The binder covers a patch of a Cyanophyceae deaminase made up of strand residues, one side of a helix and the loops beside them. This surface mixes aromatic side chains with acidic and basic ones. The binder is a nanobody, numbered sequentially along its chain rather than by an antibody scheme. All structures and outcomes here are computer predictions, with binding judged by a model's score rather than measured.

Target sequence: MDWLKRVAEIRKTCNVPAPARNVAIARVWIDETFSELFAFSGKLLREGAVDVPTQPMFKTFEVTGHRRDLDSEYKILEAIAEKYTNNREVKGKIELFTEREPCDSCEYVIKQFRQAFPNIQLNVHHGNIA

Starting nanobody: QLQLQESGPGLVKPSETLSLTCTVSGGSVIEKFTTNGWIRQPPGKGLEWIGHIFYYGETHYNPSLENRVTISVDTSKNQFSLKLSSVTAADTAVYYCARGKGLVIDWRNPDYRGQGTLVTVSS

This is the structural model for those sequences.
Amino acid sequence: MDWLKRVAEIRKTCNVPAPARNVAIARVWIDETFSELFAFSGKLLREGAVDVPTQPMFKTFEVTGHRRDLDSEYKILEAIAEKYTNNREVKGKIELFTEREPCDSCEYVIKQFRQAFPNIQLNVHHGNIA
Amino acid sequence: QLQLQESGPGLVKPSETLSLTCTVSGGSVIEKFTTNGWIRQPPGKGLEWIGHIFYYGETHYNPSLENRVTISVDTSKNQFSLKLSSVTAADTAVYYCARGKGLVIDWRNPDYRGQGTLVTVSS
């Protein structure tokens, strides 16, 4: 998967030029189907993008004085968790890409996701911002 | 209002290729943030996702069928199609074309679905 090419396409389609807003993309293989989700960091609303969760499942904390409950990878993991909250034993794989390395709060969200969905293989990738 | 209509042969011989076309009306076959797909229901069984194609052209197929499935789009005819090679009696089913808004789609309950077409695989 060429993650940076896909990020560029998402930014163009949504009119969110680099370097604003971290972009995260998940490719999700659960229930023998494939899905793609993407999100921008912050309070930005865009058609097709995952937004802030309404009933969050995972805890976050501030890092260097910044809220981490608006992170793009957090939004994505919450959206997936909401869909499967009533089937925690579901099997599958998630490939999650984020442009910036996950902070300590997002690493904690990742750990919580793995604990909540033990039969989903979550692989996390990050880019190097140019 | 967007509508989907399946077309193709209702009878296919074993080892041959099942070929179906879905005609899209009331909208474009390619719209950003949409996904077109195929599902089927064998007699007396639940729905099975076959595969889909994202609006930007990337395809994904059910791993149990992956080596036999091709999904494609013909923008000039406003259609997308399914080819399933090397069919057996196990491929007898009602086949539906379907479409979802977004790239995360529950194919058991798509946003749009055709009426379905029975394809029987019989020697």

The first variant of the starting design is Phe33Met/Tyr56Phe. The binder's Phe33, in CDR1, lies against target Thr13, Cys14, Phe38, Glu47 and Gly48, while its Tyr56, in CDR2, rests on target Arg6 and hydrogen-bonds to target Glu36. The pair is computed to be strongly unfavorable, and no reliable pose emerges. Losing either the ring at 33 or the hydroxyl at 56 could be responsible.

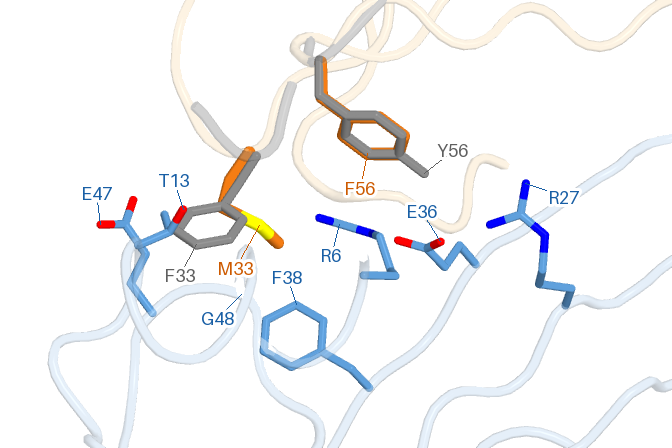
Phe33Met/Tyr56Phe laid onto the earlier pose, with old side chains gray, new ones orange and target residues, including Arg6, Thr13, Glu36 and Phe38, blue. The close-ups each come from a single predicted structure, whose polar contacts are dashed; the description keeps to bonds found in a majority of the models.

Tyr55Phe removes the hydroxyl from a CDR2 residue that only grazes target Arg6 and Thr13. This variant is superior by the score and becomes the working design. Phe55 settles against target Thr13, perhaps because a less polar ring sits more easily on the helix.

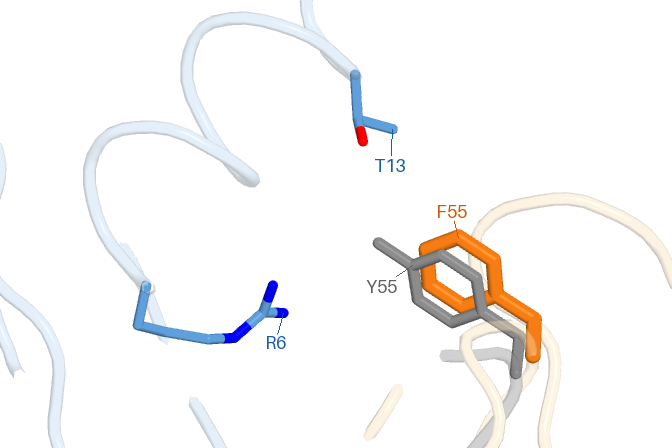
Tyr55Phe beside target Arg6 and Thr13.

Lys32Ala/Phe54Tyr shortens a CDR1 lysine that brushes target Thr13 and Glu47, and adds a hydroxyl to the CDR2 ring lying on target Phe34 and Glu36. It is far inferior by the score, and the binder cannot be placed with confidence. The hydroxyl may crowd the strand, or the lysine's charge may matter near target Glu47; the two effects are not separated.

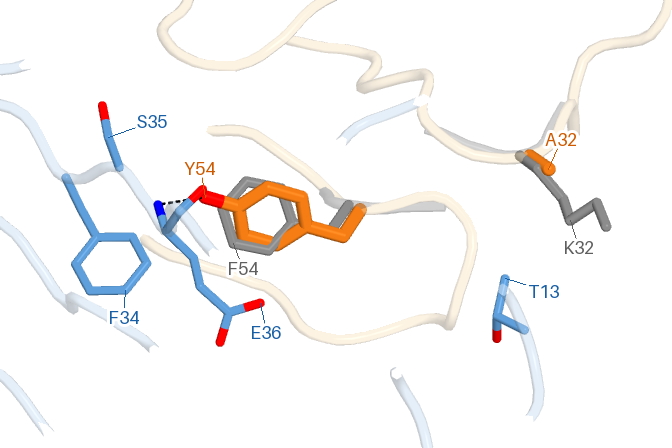
Lys32Ala/Phe54Tyr with target Thr13, Phe34, Ser35 and Glu36.

Phe33Leu/Arg108Lys replaces the ring set among target Thr13, Cys14, Phe38, Glu47 and Gly48, along with the CDR3 arginine that forms a salt bridge to target Asp31. The computed effect is very unfavorable, leaving no dependable pose. Leucine lacks the broad, flat face of phenylalanine, and lysine offers fewer hydrogen bonds than arginine, so either could contribute.

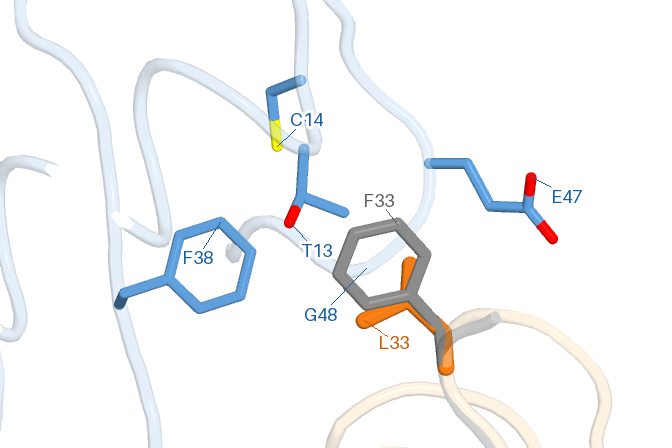
Phe33Leu laid onto the earlier pose, among target Thr13, Cys14, Phe38, Glu47 and Gly48.

His60Tyr enlarges a CDR2 side chain that leans on target Phe34. By the score it is much inferior to the working design. The model finds no convincing placement, which may mean the longer ring has too little room.

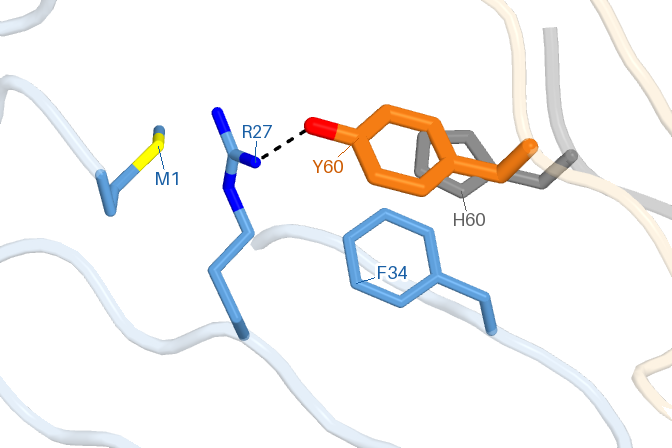
His60Tyr near target Met1, Arg27 and Phe34.

Phe54Arg/Leu103Gln makes two hydrophobic residues polar. The binder's Phe54 lies on target Phe34 and Glu36, and its Leu103, in CDR3, both touches that glutamate and forms a backbone-to-backbone hydrogen bond with it. The combination is computed to be highly unfavorable, with no trustworthy pose. Lost nonpolar packing along the strand is a plausible cause, though neither mutation is isolated.

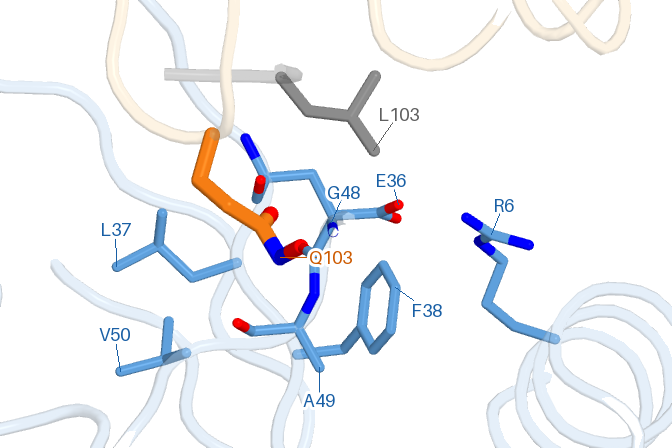
Leu103Gln with target residues including Glu36, Leu37 and Phe38.

His60Leu puts an aliphatic side chain in place of the imidazole against target Phe34. The variant is inferior by the score. Leu60 touches target Arg27 and Phe34, but the pose moves: framework Trp49 gains contacts with target Trp29 and the Glu32 backbone, while binder Glu48 approaches the like charge of target Glu32. The binder's Phe33 also parts from target Phe38, Glu47 and Gly48, a loss that may outweigh the gains.

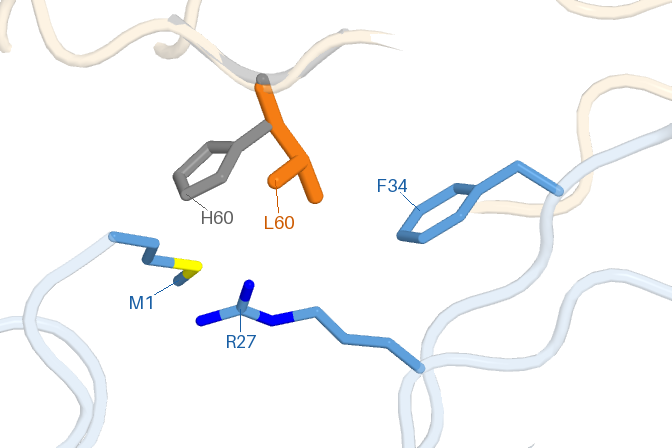
His60Leu near target Arg27 and Phe34, with the old binder laid onto the new pose.

Ile105Val trims a CDR3 residue in marginal contact with target Ser35 and Lys83. The mutation is computed to be favorable and joins Tyr55Phe in the working design. Val105 still only skims target Ser35, but elsewhere binder Trp49 meets target Trp29, binder His52 meets target Phe34, and binder His60 hydrogen-bonds to target Arg27. The benefit is probably indirect, through a small change in how the nanobody sits.

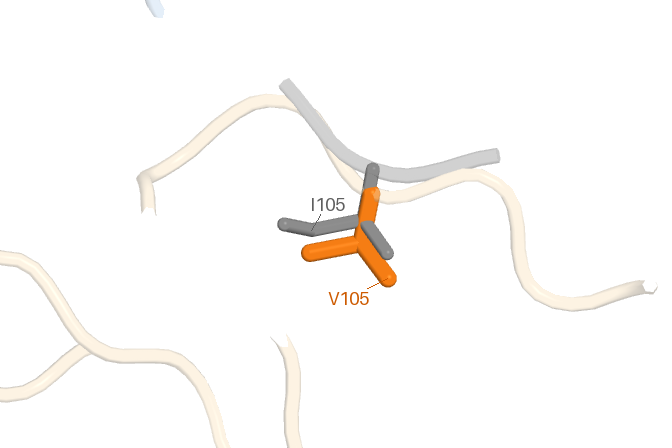
Ile105Val, with no target residue close enough to be drawn.

Glu58Arg reverses the charge of the CDR2 residue that forms a salt bridge with target Arg27. The result is far inferior by the score, and the binder's position becomes uncertain. An attraction has most likely turned into repulsion between arginines.

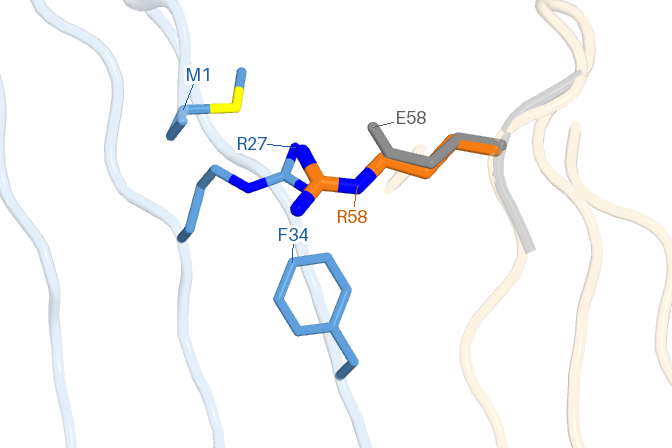
Glu58Arg laid onto the earlier pose, near target Met1, Arg27 and Phe34.

Leu103Lys brings a charge to the CDR3 position that touches target Glu36 and pairs with its backbone. This is computed to be unfavorable. Lys103 lies instead on target Leu37, Ala49 and Val50. Binder Arg108 gains a salt bridge to target Asp31, but binder Phe54 leaves target Glu36 and binder Trp49 leaves target Trp29. A charged side chain may be a poor match for its new, nonpolar neighbors.

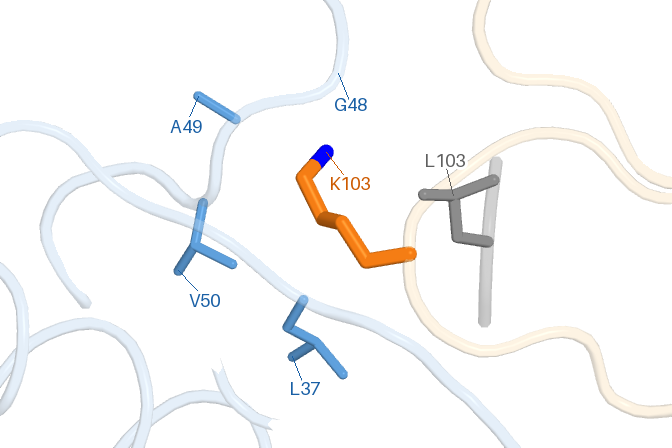
Leu103Lys by target Leu37, Gly48, Ala49 and Val50, with the old binder laid onto the new pose.

Gly100Asn adds a side chain at a CDR3 position with no steady target contact. It proves much inferior by the score. Asn100 makes no steady contact either; binder His52 and Val105 gain hydrogen bonds to target Phe34 and Ser35 respectively, while binder Val104 comes off that serine. These contacts do not explain so large a drop, and the loop may depend on glycine's backbone freedom.

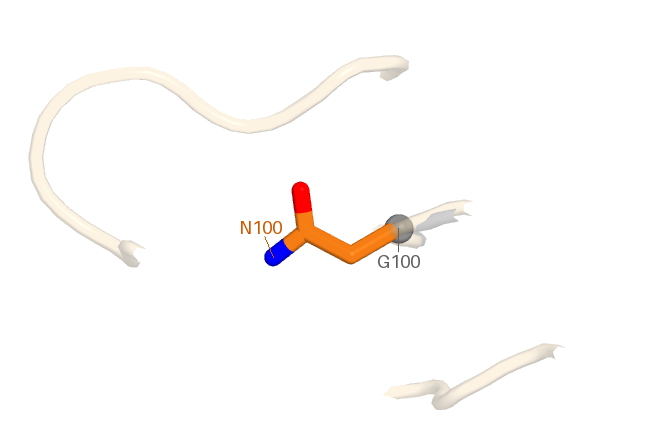
Gly100Asn, with no target residue near enough to be drawn.

Leu103Tyr/Val104Gln changes adjacent CDR3 residues, the first paired with target Glu36 and the second resting on target Ser35 and Leu37. The score is essentially unchanged, and the working design stays as it is. Tyr103 lies on target Leu37, Ala49 and Val50, while Gln104 touches target Leu37 and Lys83 and hydrogen-bonds to the backbone of target Ala79. These gains may offset the contacts with target Glu36 that binder positions 103 and 54 give up.

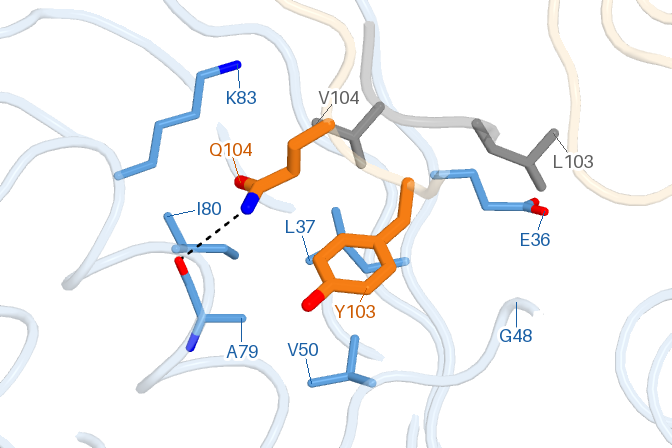
Leu103Tyr/Val104Gln with target residues including Glu36, Leu37, Val50, Ala79 and Lys83.

Leu103Lys/Trp107Gln alters the leucine on target Glu36 together with a CDR3 tryptophan that just reaches target Thr33. The computed outcome is strongly unfavorable. In a shifted pose, Lys103 touches target Ala49, and Gln107 meets target Thr33 and hydrogen-bonds to target Ser35. Despite gains such as a salt bridge from binder Lys101 to target Glu47, binder Phe55 and Val104 lose their packing. Since Leu103Lys alone costs less, removing the tryptophan probably adds to the penalty.

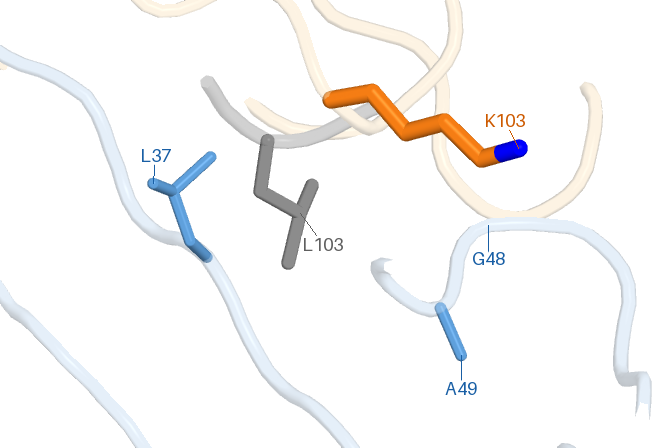
Leu103Lys near target Leu37, Gly48 and Ala49, with the old binder laid onto the new pose.

Trp107Asn changes only that tryptophan, with its faint contact to target Thr33. The variant is far inferior by the score. Asn107 also grazes target Thr33, and binder Asp106 gains a salt bridge to target Lys83, but binder Phe55, His60 and Val104 lose contacts with target Thr13, Arg27 and Leu37 respectively. The indole may support the shape of CDR3, which would account for effects so widely spread.

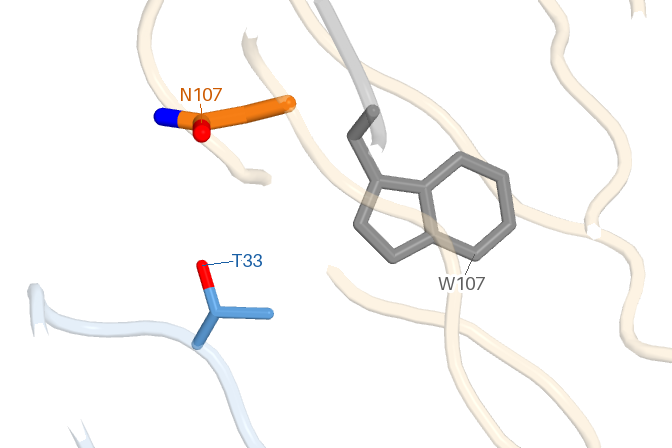
Trp107Asn beside target Thr33.

Tyr56Gln/Val104His replaces the tyrosine that engages target Arg6 and Glu36 and the valine on target Ser35 and Leu37. The pair is computed to be roughly neutral and is not carried forward. Gln56 hydrogen-bonds to target Arg6, and His104 keeps the valine's packing partners while adding a hydrogen bond to target Ser35. Gains may balance losses, which include binder Phe33's contact with target Glu47 and binder His60's bond to target Arg27.

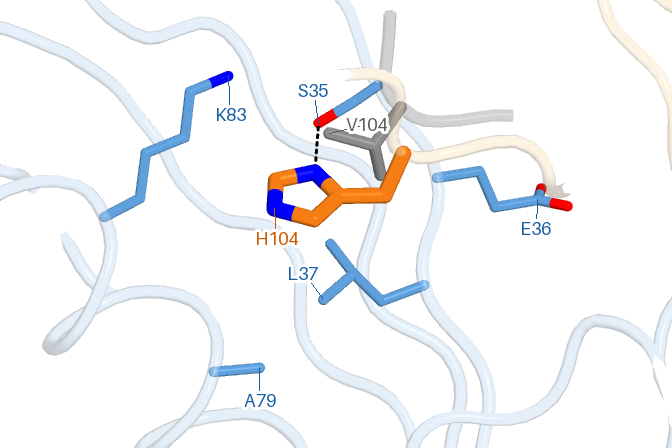
Val104His with target Ser35, Glu36, Leu37, Ala79 and Lys83.

His52Ile/Val105Leu exchanges a CDR2 histidine lying on target Phe34 and the CDR3 valine that skims target Ser35. This variant is superior by the score, and both mutations enter the working design. Ile52 only brushes target Phe34, as Leu105 does target Thr33. New hydrogen bonds link binder Tyr56 to target Arg27, and binder Trp107 and Arg108 to the target backbone at Glu32 and Asp31. Meanwhile binder Trp49 leaves target Glu32 and Thr33, and binder His60 loses its bond to target Arg27. The pair may help by reseating CDR3 against the acidic loop, though neither mutation can be credited alone.

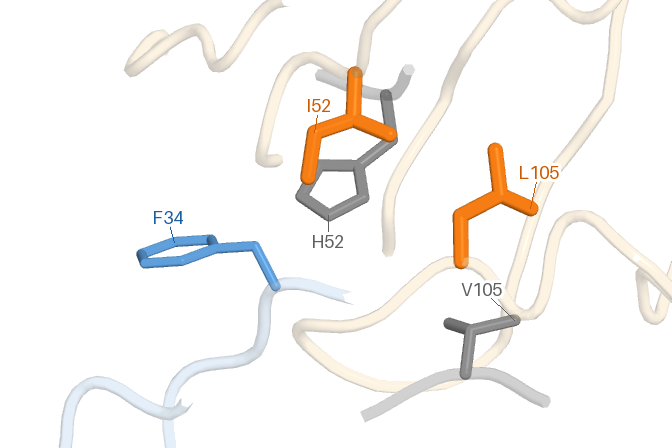
His52Ile/Val105Leu with target Phe34.

Val104Phe places a large ring where valine rests on target Ser35. It is computed to be very unfavorable. Phe104 touches target Thr33, Ser35 and Lys83, and binder Phe33 gains target Cys14, but binder Tyr56 loses its bond to target Arg27. The contacts do not readily explain the size of the drop. Bulk alone is doubtful too, since glutamine and histidine are tolerated here in paired variants, perhaps because they can form hydrogen bonds.

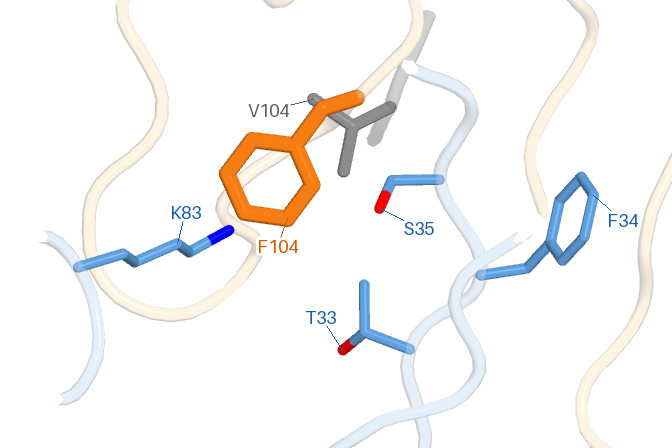
Val104Phe among target Thr33, Phe34, Ser35 and Lys83.

Phe33Gly removes the CDR1 side chain that lies against target Thr13, Phe38, Glu47 and Gly48. By the score the variant is far inferior, and no reliable pose remains. As the methionine and leucine variants also suggest, the ring probably anchors the binder between helix and loop, although glycine may loosen CDR1 as well.

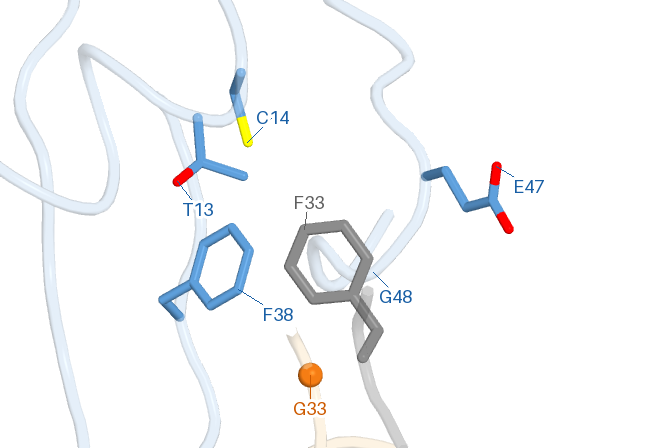
Phe33Gly with target Thr13, Cys14, Phe38, Glu47 and Gly48.

The best design overall carries His52Ile/Tyr55Phe/Ile105Leu, with position 105 reached by way of valine. It is far superior to the starting design by the score, and its interface is predicted with confidence.

Final nanobody: QLQLQESGPGLVKPSETLSLTCTVSGGSVIEKFTTNGWIRQPPGKGLEWIGIIFFYGETHYNPSLENRVTISVDTSKNQFSLKLSSVTAADTAVYYCARGKGLVLDWRNPDYRGQGTLVTVSS

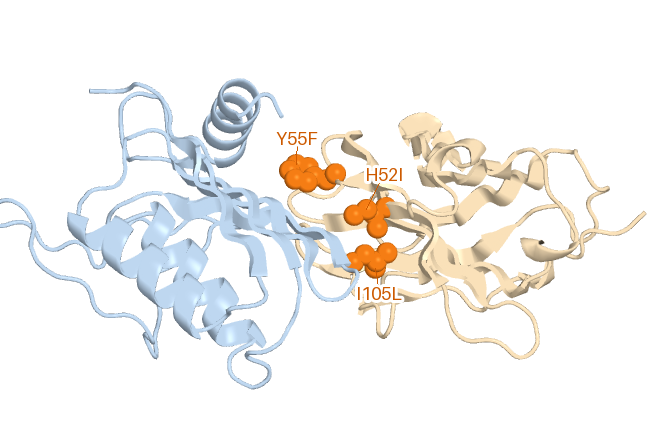
The whole final complex, with the target pale blue, the binder pale orange and side chains that differ from the start as orange spheres.

Against this target, the predictions favor aromatic packing bordered by complementary charges. The binder's Phe33 sits among target Thr13, Phe38, Glu47 and Gly48, and its Phe54 and His60 cover target Phe34. An acidic residue at binder position 58 pairs with target Arg27, while binder Trp107 and Arg108 engage the target loop at Asp31 and Glu32. Binder Leu103 pairs with the target backbone at Glu36, flanked by Val104 on target Ser35, and binder Tyr56 bridges target Arg27 and Glu36. These three binder positions accept some hydrogen-bonding replacements in paired variants, without a net gain.

The predicted improvements come from modest changes around these main contacts: phenylalanine at 55, and isoleucine at 52 together with leucine at 105. The predictions favor keeping Gly100 and Trp107, whose importance their direct contacts understate. They argue against removing the ring at 33, a positive charge at 58 or 103, tyrosine or leucine at 60, and phenylalanine at 104. Replacing Phe54 also looks unfavorable, though that evidence comes only from paired mutations.